# Side-chain replacements in a minibinder against a Leptospirillum Panacea domain protein

The site on the antitoxin SocA-like Panacea domain-containing protein from Leptospirillum posed a mixed chemical problem. Its helices and loops placed acidic side chains, which are costly to remove from water, close to aromatic and aliphatic ones, which favor burial. A 91-residue minibinder had to accommodate both. All structures and effects on binding described here came from computation rather than experiment.

Target sequence: MGTRTLDPTVEPIRFPFNERKALAADTHLLAVSDGGMAYMRLLKLLYLSGRAALLEYGCLITGDRYIAMKLGPVLSNVYDRIKEGEWGGRIRTIKYDARLIGPELTGPLSEAGVNLLDEVSRFCQTYDHWNLSDLTHELPEWGETPRNQDIPVERILDTLRKSSKEIKETAEEARDETFFEEVFSDS

Starting binder sequence: MEELRRLQRYLSEGGIRYMEFFQPNGEAVLEYFSKAWKLFLKVEKELKEKGELSEEVKEAIKEVRKLFVKAAKRISEHYPGIDVFKVLEQN

In the starting model, binder helix 1 lay against target E172, D176, F179 and F180. Helix 2 reached the target surface around Y57, C59 and E177, and helix 3 met target F179, V183 and F184. Each mutant was made from the best design so far, called the parent, and compared with it.

## 1. F21L

For F21L, the model expected binding to fall. In the parent, F21 on binder helix 2 rested against target Y57, C59, A112, G113 and L116 and made a backbone hydrogen bond to S110. The mutant could not be placed reliably, so its contacts were unknown. This parent may have depended on the ring's broad nonpolar surface.

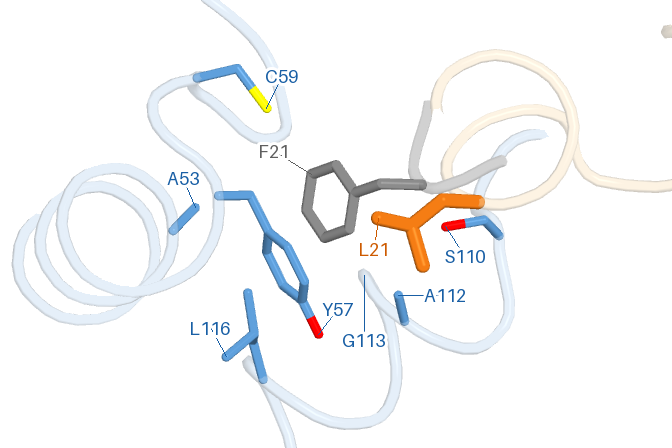
Binder F21L near target Y57, C59, A112 and L116, with the old side chain in gray, the new one in orange and target residues in blue. In every panel, a dashed line is a polar contact in that particular model; the text goes by what most predictions agree on, which may be fewer bonds.

## 2. F21Y

Binding was evaluated for F21Y, which was predicted to hurt it. Tyrosine preserved the ring that had faced target Y57, A112 and L116 but added a hydroxyl. Burying that polar group in a largely nonpolar pocket may have been costly, although no dependable structure was available to check this.

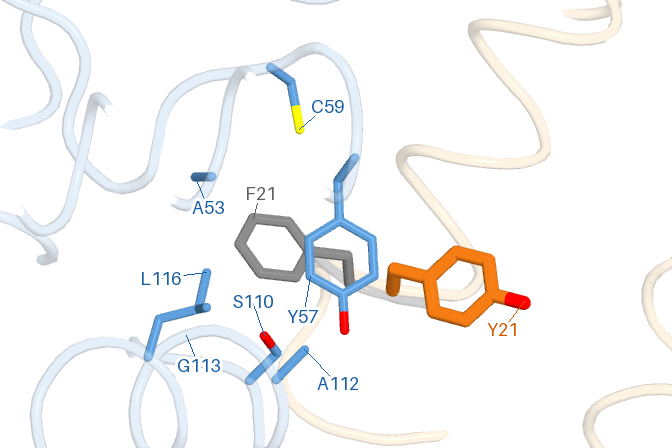
Binder F21Y near target Y57, C59, A112 and L116.

## 3. R9N, F21L, P24W and A36V

The computed affinity of the R9N, F21L, P24W and A36V mutant decreased. In the parent, binder R9 formed a salt bridge with target D176, loop residue P24 lay against target P108, and A36 on helix 3 grazed target F184. The mutant's binding geometry was uncertain. F21L had already been unfavorable alone, so the effects of the other replacements remained unresolved.

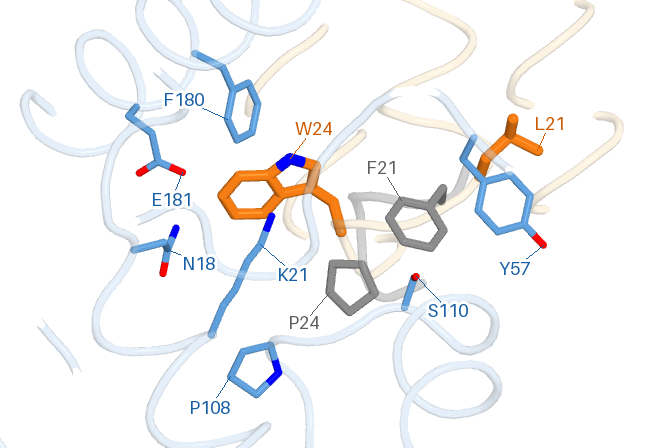
Binder F21L and P24W, with target K21, Y57, P108 and S110 among the residues drawn.

## 4. R6M

In the R6M mutant, predicted recognition of the target was poorer. R6 on binder helix 1 had paired its charge with target D176 while lying against F179 and F180. Methionine could offer nonpolar contact but no salt bridge, a plausible cause of the decline, though the mutant gave no trustworthy pose.

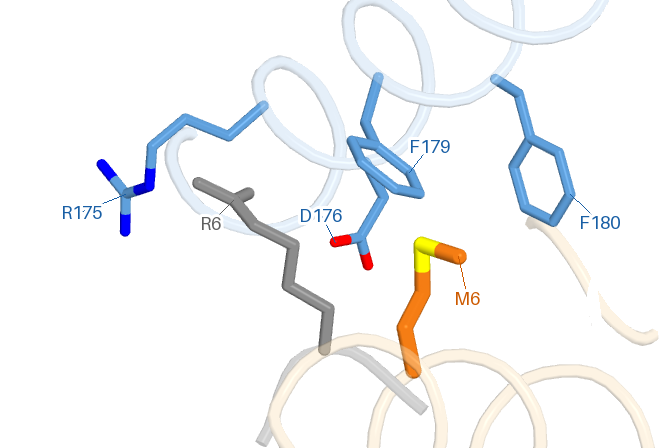
Binder R6M beside target R175, D176, F179 and F180.

## 5. Y18R

When Y18R was assessed, the mutant was predicted to bind far more strongly than the parent. Y18 on binder helix 2 had contacted target C59 and E173 and hydrogen-bonded to E177. Arginine kept the C59 and E173 contacts, reached target Y57 and formed a salt bridge with E173. Nearby, binder R17 gained a salt bridge with target E56, while binder Y10 and F21 reached target F184 and I61, respectively. A flexible cation probably suited this acidic stretch better than a neutral ring. Y18R was carried forward.

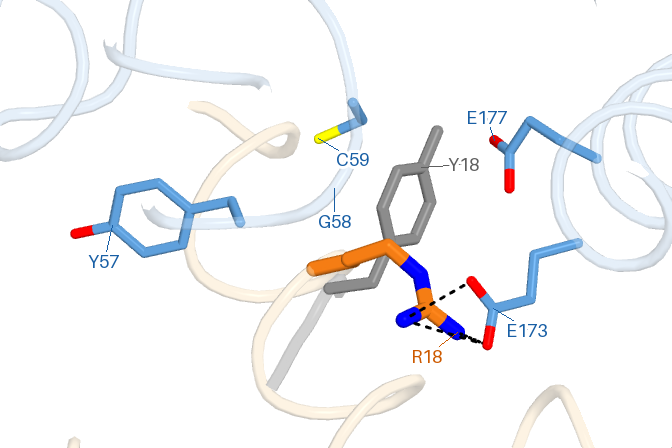
Binder Y18R among target Y57, C59, E173 and E177.

## 6. L7I, R9Y, R17W and P24W

For L7I, R9Y, R17W and P24W together, the computed verdict was a severely impaired binder. Binder L7 and P24 had touched target F180 and P108, respectively, while binder R9 and R17 had formed salt bridges with target D176 and E56. Exchanging those arginines for bulky neutral rings may have spoiled the charge match. With no reliable pose and several changes at once, no single replacement could be blamed.

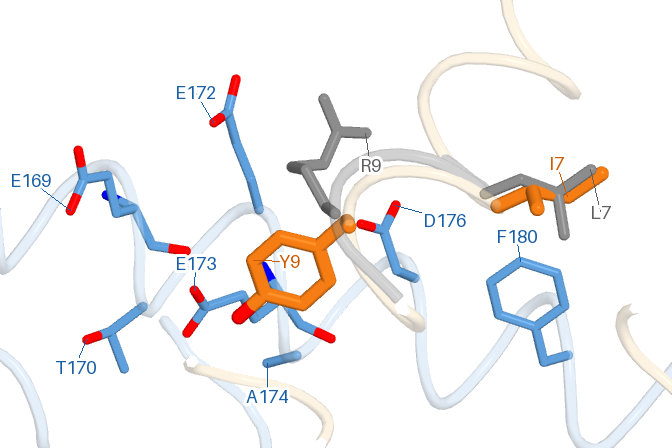
Binder R9Y and L7I near target E172, D176 and F180, with the mutant laid onto the parent's pose.

## 7. F21V

For F21V, the model expected binding to fall sharply. Valine retained target Y57 and the backbone hydrogen bond to S110, but lost the ring's contacts with A53, C59, I61, A112, G113 and L116. The salt bridge from binder R17 to target E56 also disappeared. The short, branched side chain apparently left the pocket underfilled in a parent that relied on it.

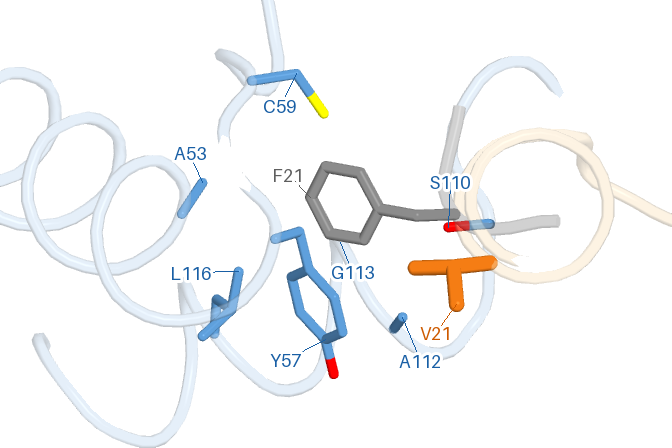
Binder F21V facing target A53, Y57, C59, A112 and L116.

## 8. K35H

Binding was evaluated for K35H, which neither helped nor hurt in the model. Like lysine, histidine at this helix 3 position lay against target F184. It added a hydrogen bond to target S187, while binder L39 lost contact with F184. These changes may have offset each other, and K35 was kept.

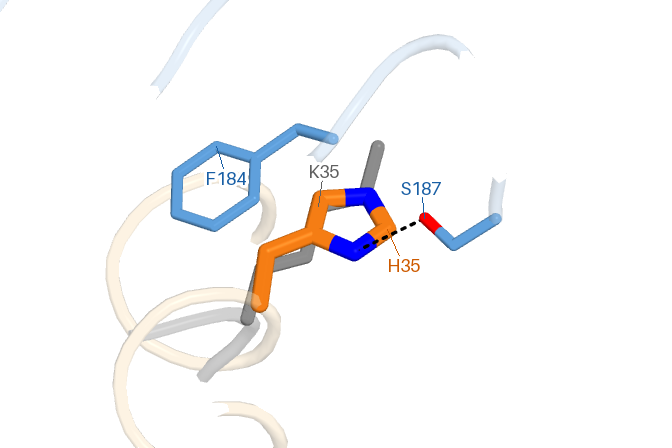
Binder K35H beside target F184 and S187.

## 9. Y10F

The Y10F mutant's predicted affinity for the target increased. Y10 on binder helix 1 had touched target F180 and F184, whereas phenylalanine touched only F180, so the contacts did not explain the gain. Removing a hydroxyl may have made the side chain easier to bury against this aromatic surface. The mutant became the parent.

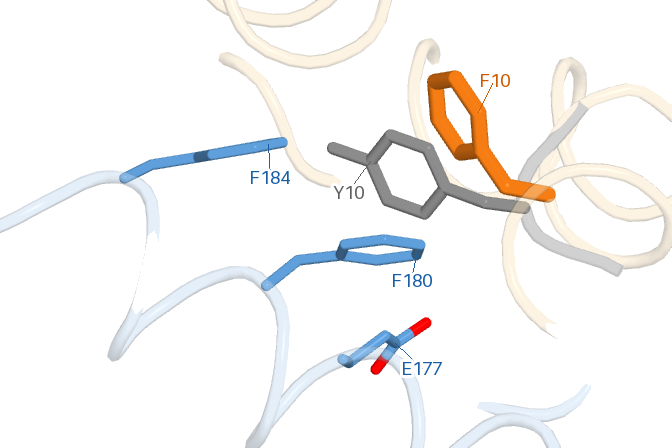
Binder Y10F near target E177, F180 and F184.

## 10. F10L, G14R, F22L and Y32R

In the F10L, G14R, F22L and Y32R mutant, modelled recognition of the target was better. On binder helix 2, G14 had made no lasting contact, whereas R14 formed a salt bridge with target E173. On helix 3, R32 preserved tyrosine's contact with target F184 and added salt bridges with E177 and E181. Binder L10 stayed against target F180. Binder L22 kept the backbone hydrogen bond to target K21, but its side chain rested on target C59 instead of K21.

Closer charge complementarity was a plausible explanation, although no replacement was tested alone. All four were carried forward.

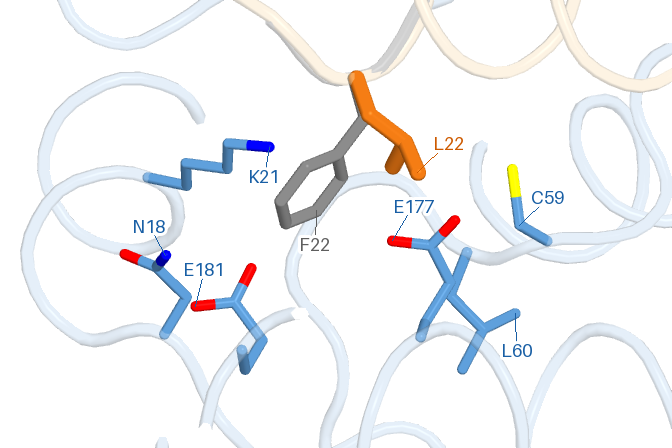
Binder F22L near target K21, C59, L60 and E177.

## 11. F21L

When F21L was assessed in the new parent, the mutant was predicted to bind about as strongly as that parent. Leucine retained target Y57, A112 and the backbone hydrogen bond to S110, but gave up the rest of the pocket. Salt bridges from binder R17 to target E56 and from binder R18 to target E177 were also lost. The same replacement had been unfavorable in the starting design, suggesting that the intervening changes had reduced dependence on this pocket. F21 was kept.

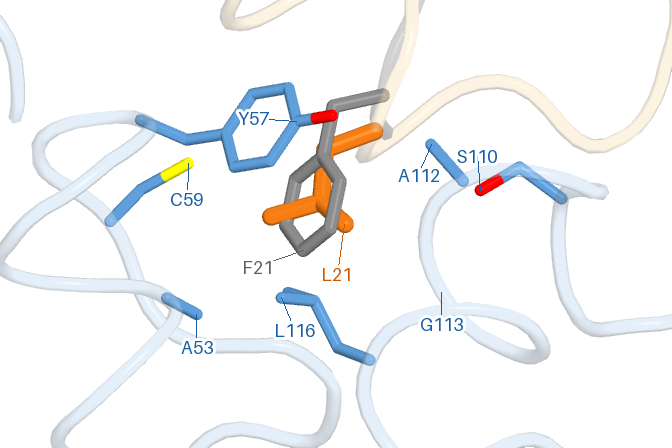
Binder F21L facing target Y57, S110, A112 and L116.

## 12. E20T

For E20T, the computed verdict was an equivalent binder. Glutamate and threonine at this helix 2 position each only brushed target S110, so the change in charge and length probably had little to act on. The parent was unchanged.

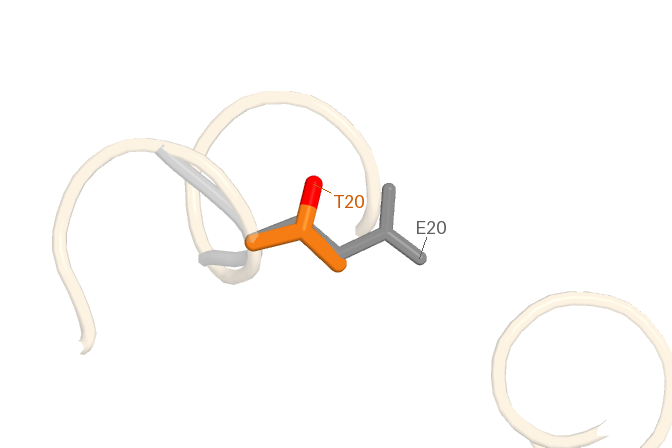
Binder E20T, with no target residue close enough to be drawn.

## 13. L10I

For L10I, the model expected binding to fall. Both isomers contacted target F180, but in the mutant, binder R6 and L7 lost that ring while binder R32 gained it. Binder R18 also lost its salt bridge with target E177. Isoleucine branches closer to the backbone, which may have disturbed the seating of helix 1.

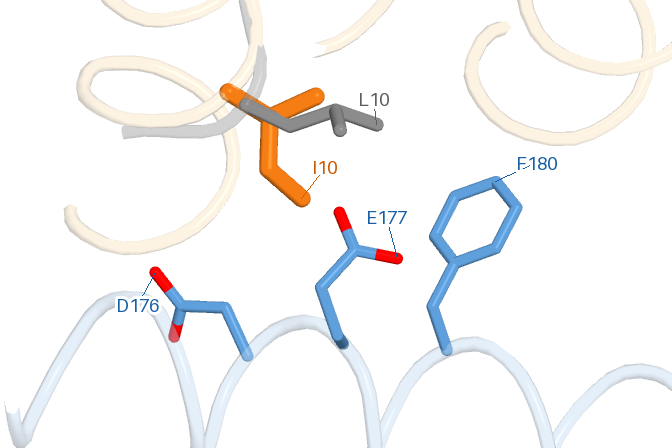
Binder L10I beside target D176, E177 and F180.

## 14. K35W

Binding was evaluated for K35W, which was predicted to weaken it. Binder K35 had lain against target F184 and hydrogen-bonded to its backbone. Tryptophan spread across target F180, V183 and F184 but lacked that bond. Binder R18 and R32 lost their salt bridges with target E177, and binder L39 lost target V183. The bulky ring seemed to gain nonpolar contact at its neighbors' expense.

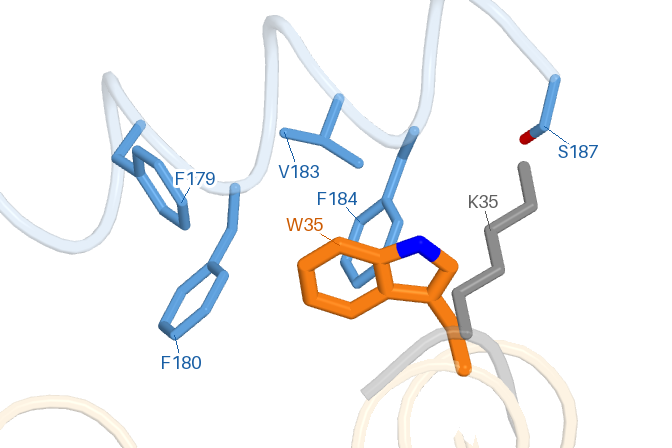
Binder K35W near target F180, V183, F184 and S187.

## 15. E20I, R32Y, W37R and L39F

The computed affinity of the E20I, R32Y, W37R and L39F mutant was maintained. Binder position 20 still only grazed target S110, and position 37 made no persistent contact before or after. Binder Y32 kept target F184 but gave up the salt bridges with E177 and E181. Binder F39 retained target F180 and V183 and exchanged F184 for F179, while binder K35 lost its hydrogen bond. Either the new aromatic packing compensated or the lost polar contacts mattered little. None of these replacements was adopted.

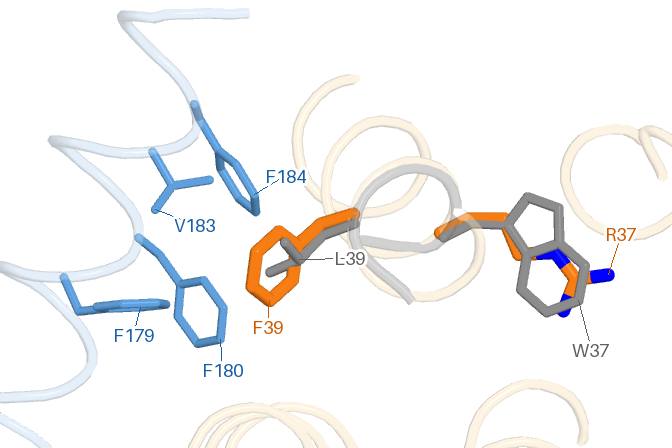
Binder L39F and W37R, shown with target F179, F180, V183 and F184.

## 16. F21A

In the F21A mutant, predicted recognition of the target was intact. Of the ring's packing partners, alanine retained only target Y57, and the backbone hydrogen bond to S110 persisted. Binder L22 picked up target I61. As with mutant 11, the rest of this interface appeared able to hold without a filled pocket. The parent was retained.

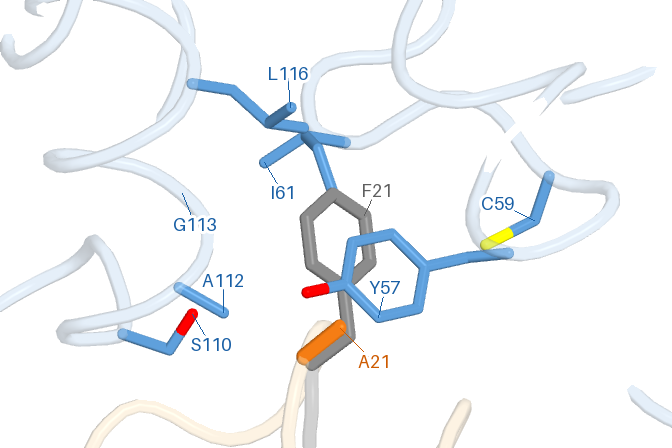
Binder F21A facing target Y57, C59, I61 and S110.

## 17. L22I

When L22I was assessed, the mutant was expected to bind about as strongly as the parent. Both isomers at this helix 2 position contacted target C59 and made the backbone hydrogen bond to target K21. Binder R18 lost its salt bridge with target E177, suggesting that this loss alone did not explain mutants 13 and 14. L22 was kept.

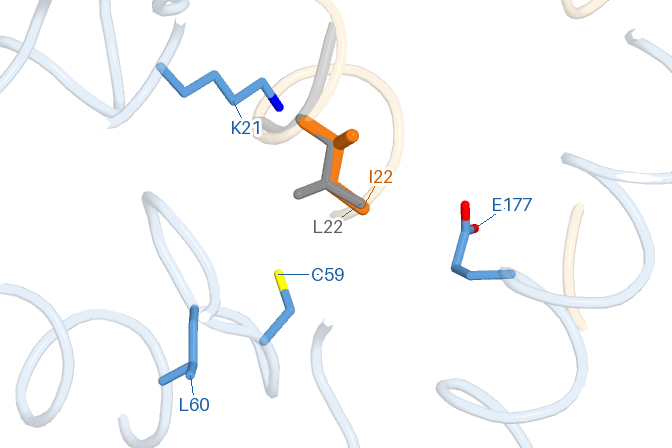
Binder L22I near target K21, C59, L60 and E177.

## The final design and the target's preferences

Mutant 10 was the best design overall, with a confidently modelled interface and far better predicted binding than the start. It differed from the starting sequence by Y10L, G14R, Y18R, F22L and Y32R.

Final binder sequence: MEELRRLQRLLSERGIRRMEFLQPNGEAVLERFSKAWKLFLKVEKELKEKGELSEEVKEAIKEVRKLFVKAAKRISEHYPGIDVFKVLEQN

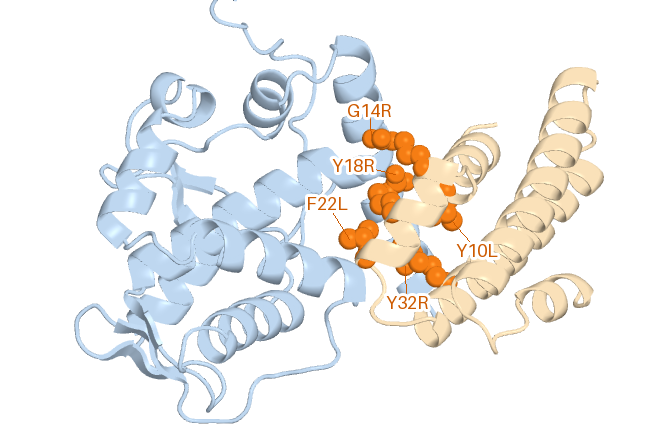
The final complex, with the target in pale blue, the binder in pale orange and side chains that differ from the start as orange spheres.

The predictions favored positive charge opposite the target's acidic residues. Binder R6 and R9 paired with target D176, R14 with E173, R17 with E56, R18 with E173 and E177, and R32 with E177 and E181. Single replacements supported arginine at positions 6 and 18. The others changed only in groups, and R32 was dispensable in one combination.

Against target F179, F180, V183 and F184, the preferred design presented nonpolar side chains at binder positions 7, 10 and 39. At position 10, phenylalanine outranked tyrosine and leucine outranked isoleucine. Position 35 accepted lysine or histidine, and position 22, beside target C59, accepted leucine or isoleucine. Phenylalanine was the safest choice at binder position 21, although leucine and alanine were tolerated once the other changes were in place. Peripheral position 20 showed no preference.

The predictions argued against removing the charge at binder position 6, or placing isoleucine at 10 or tryptophan at 35. They also disfavored shrinking F21 or adding a hydroxyl to it in a binder with less support elsewhere on the interface.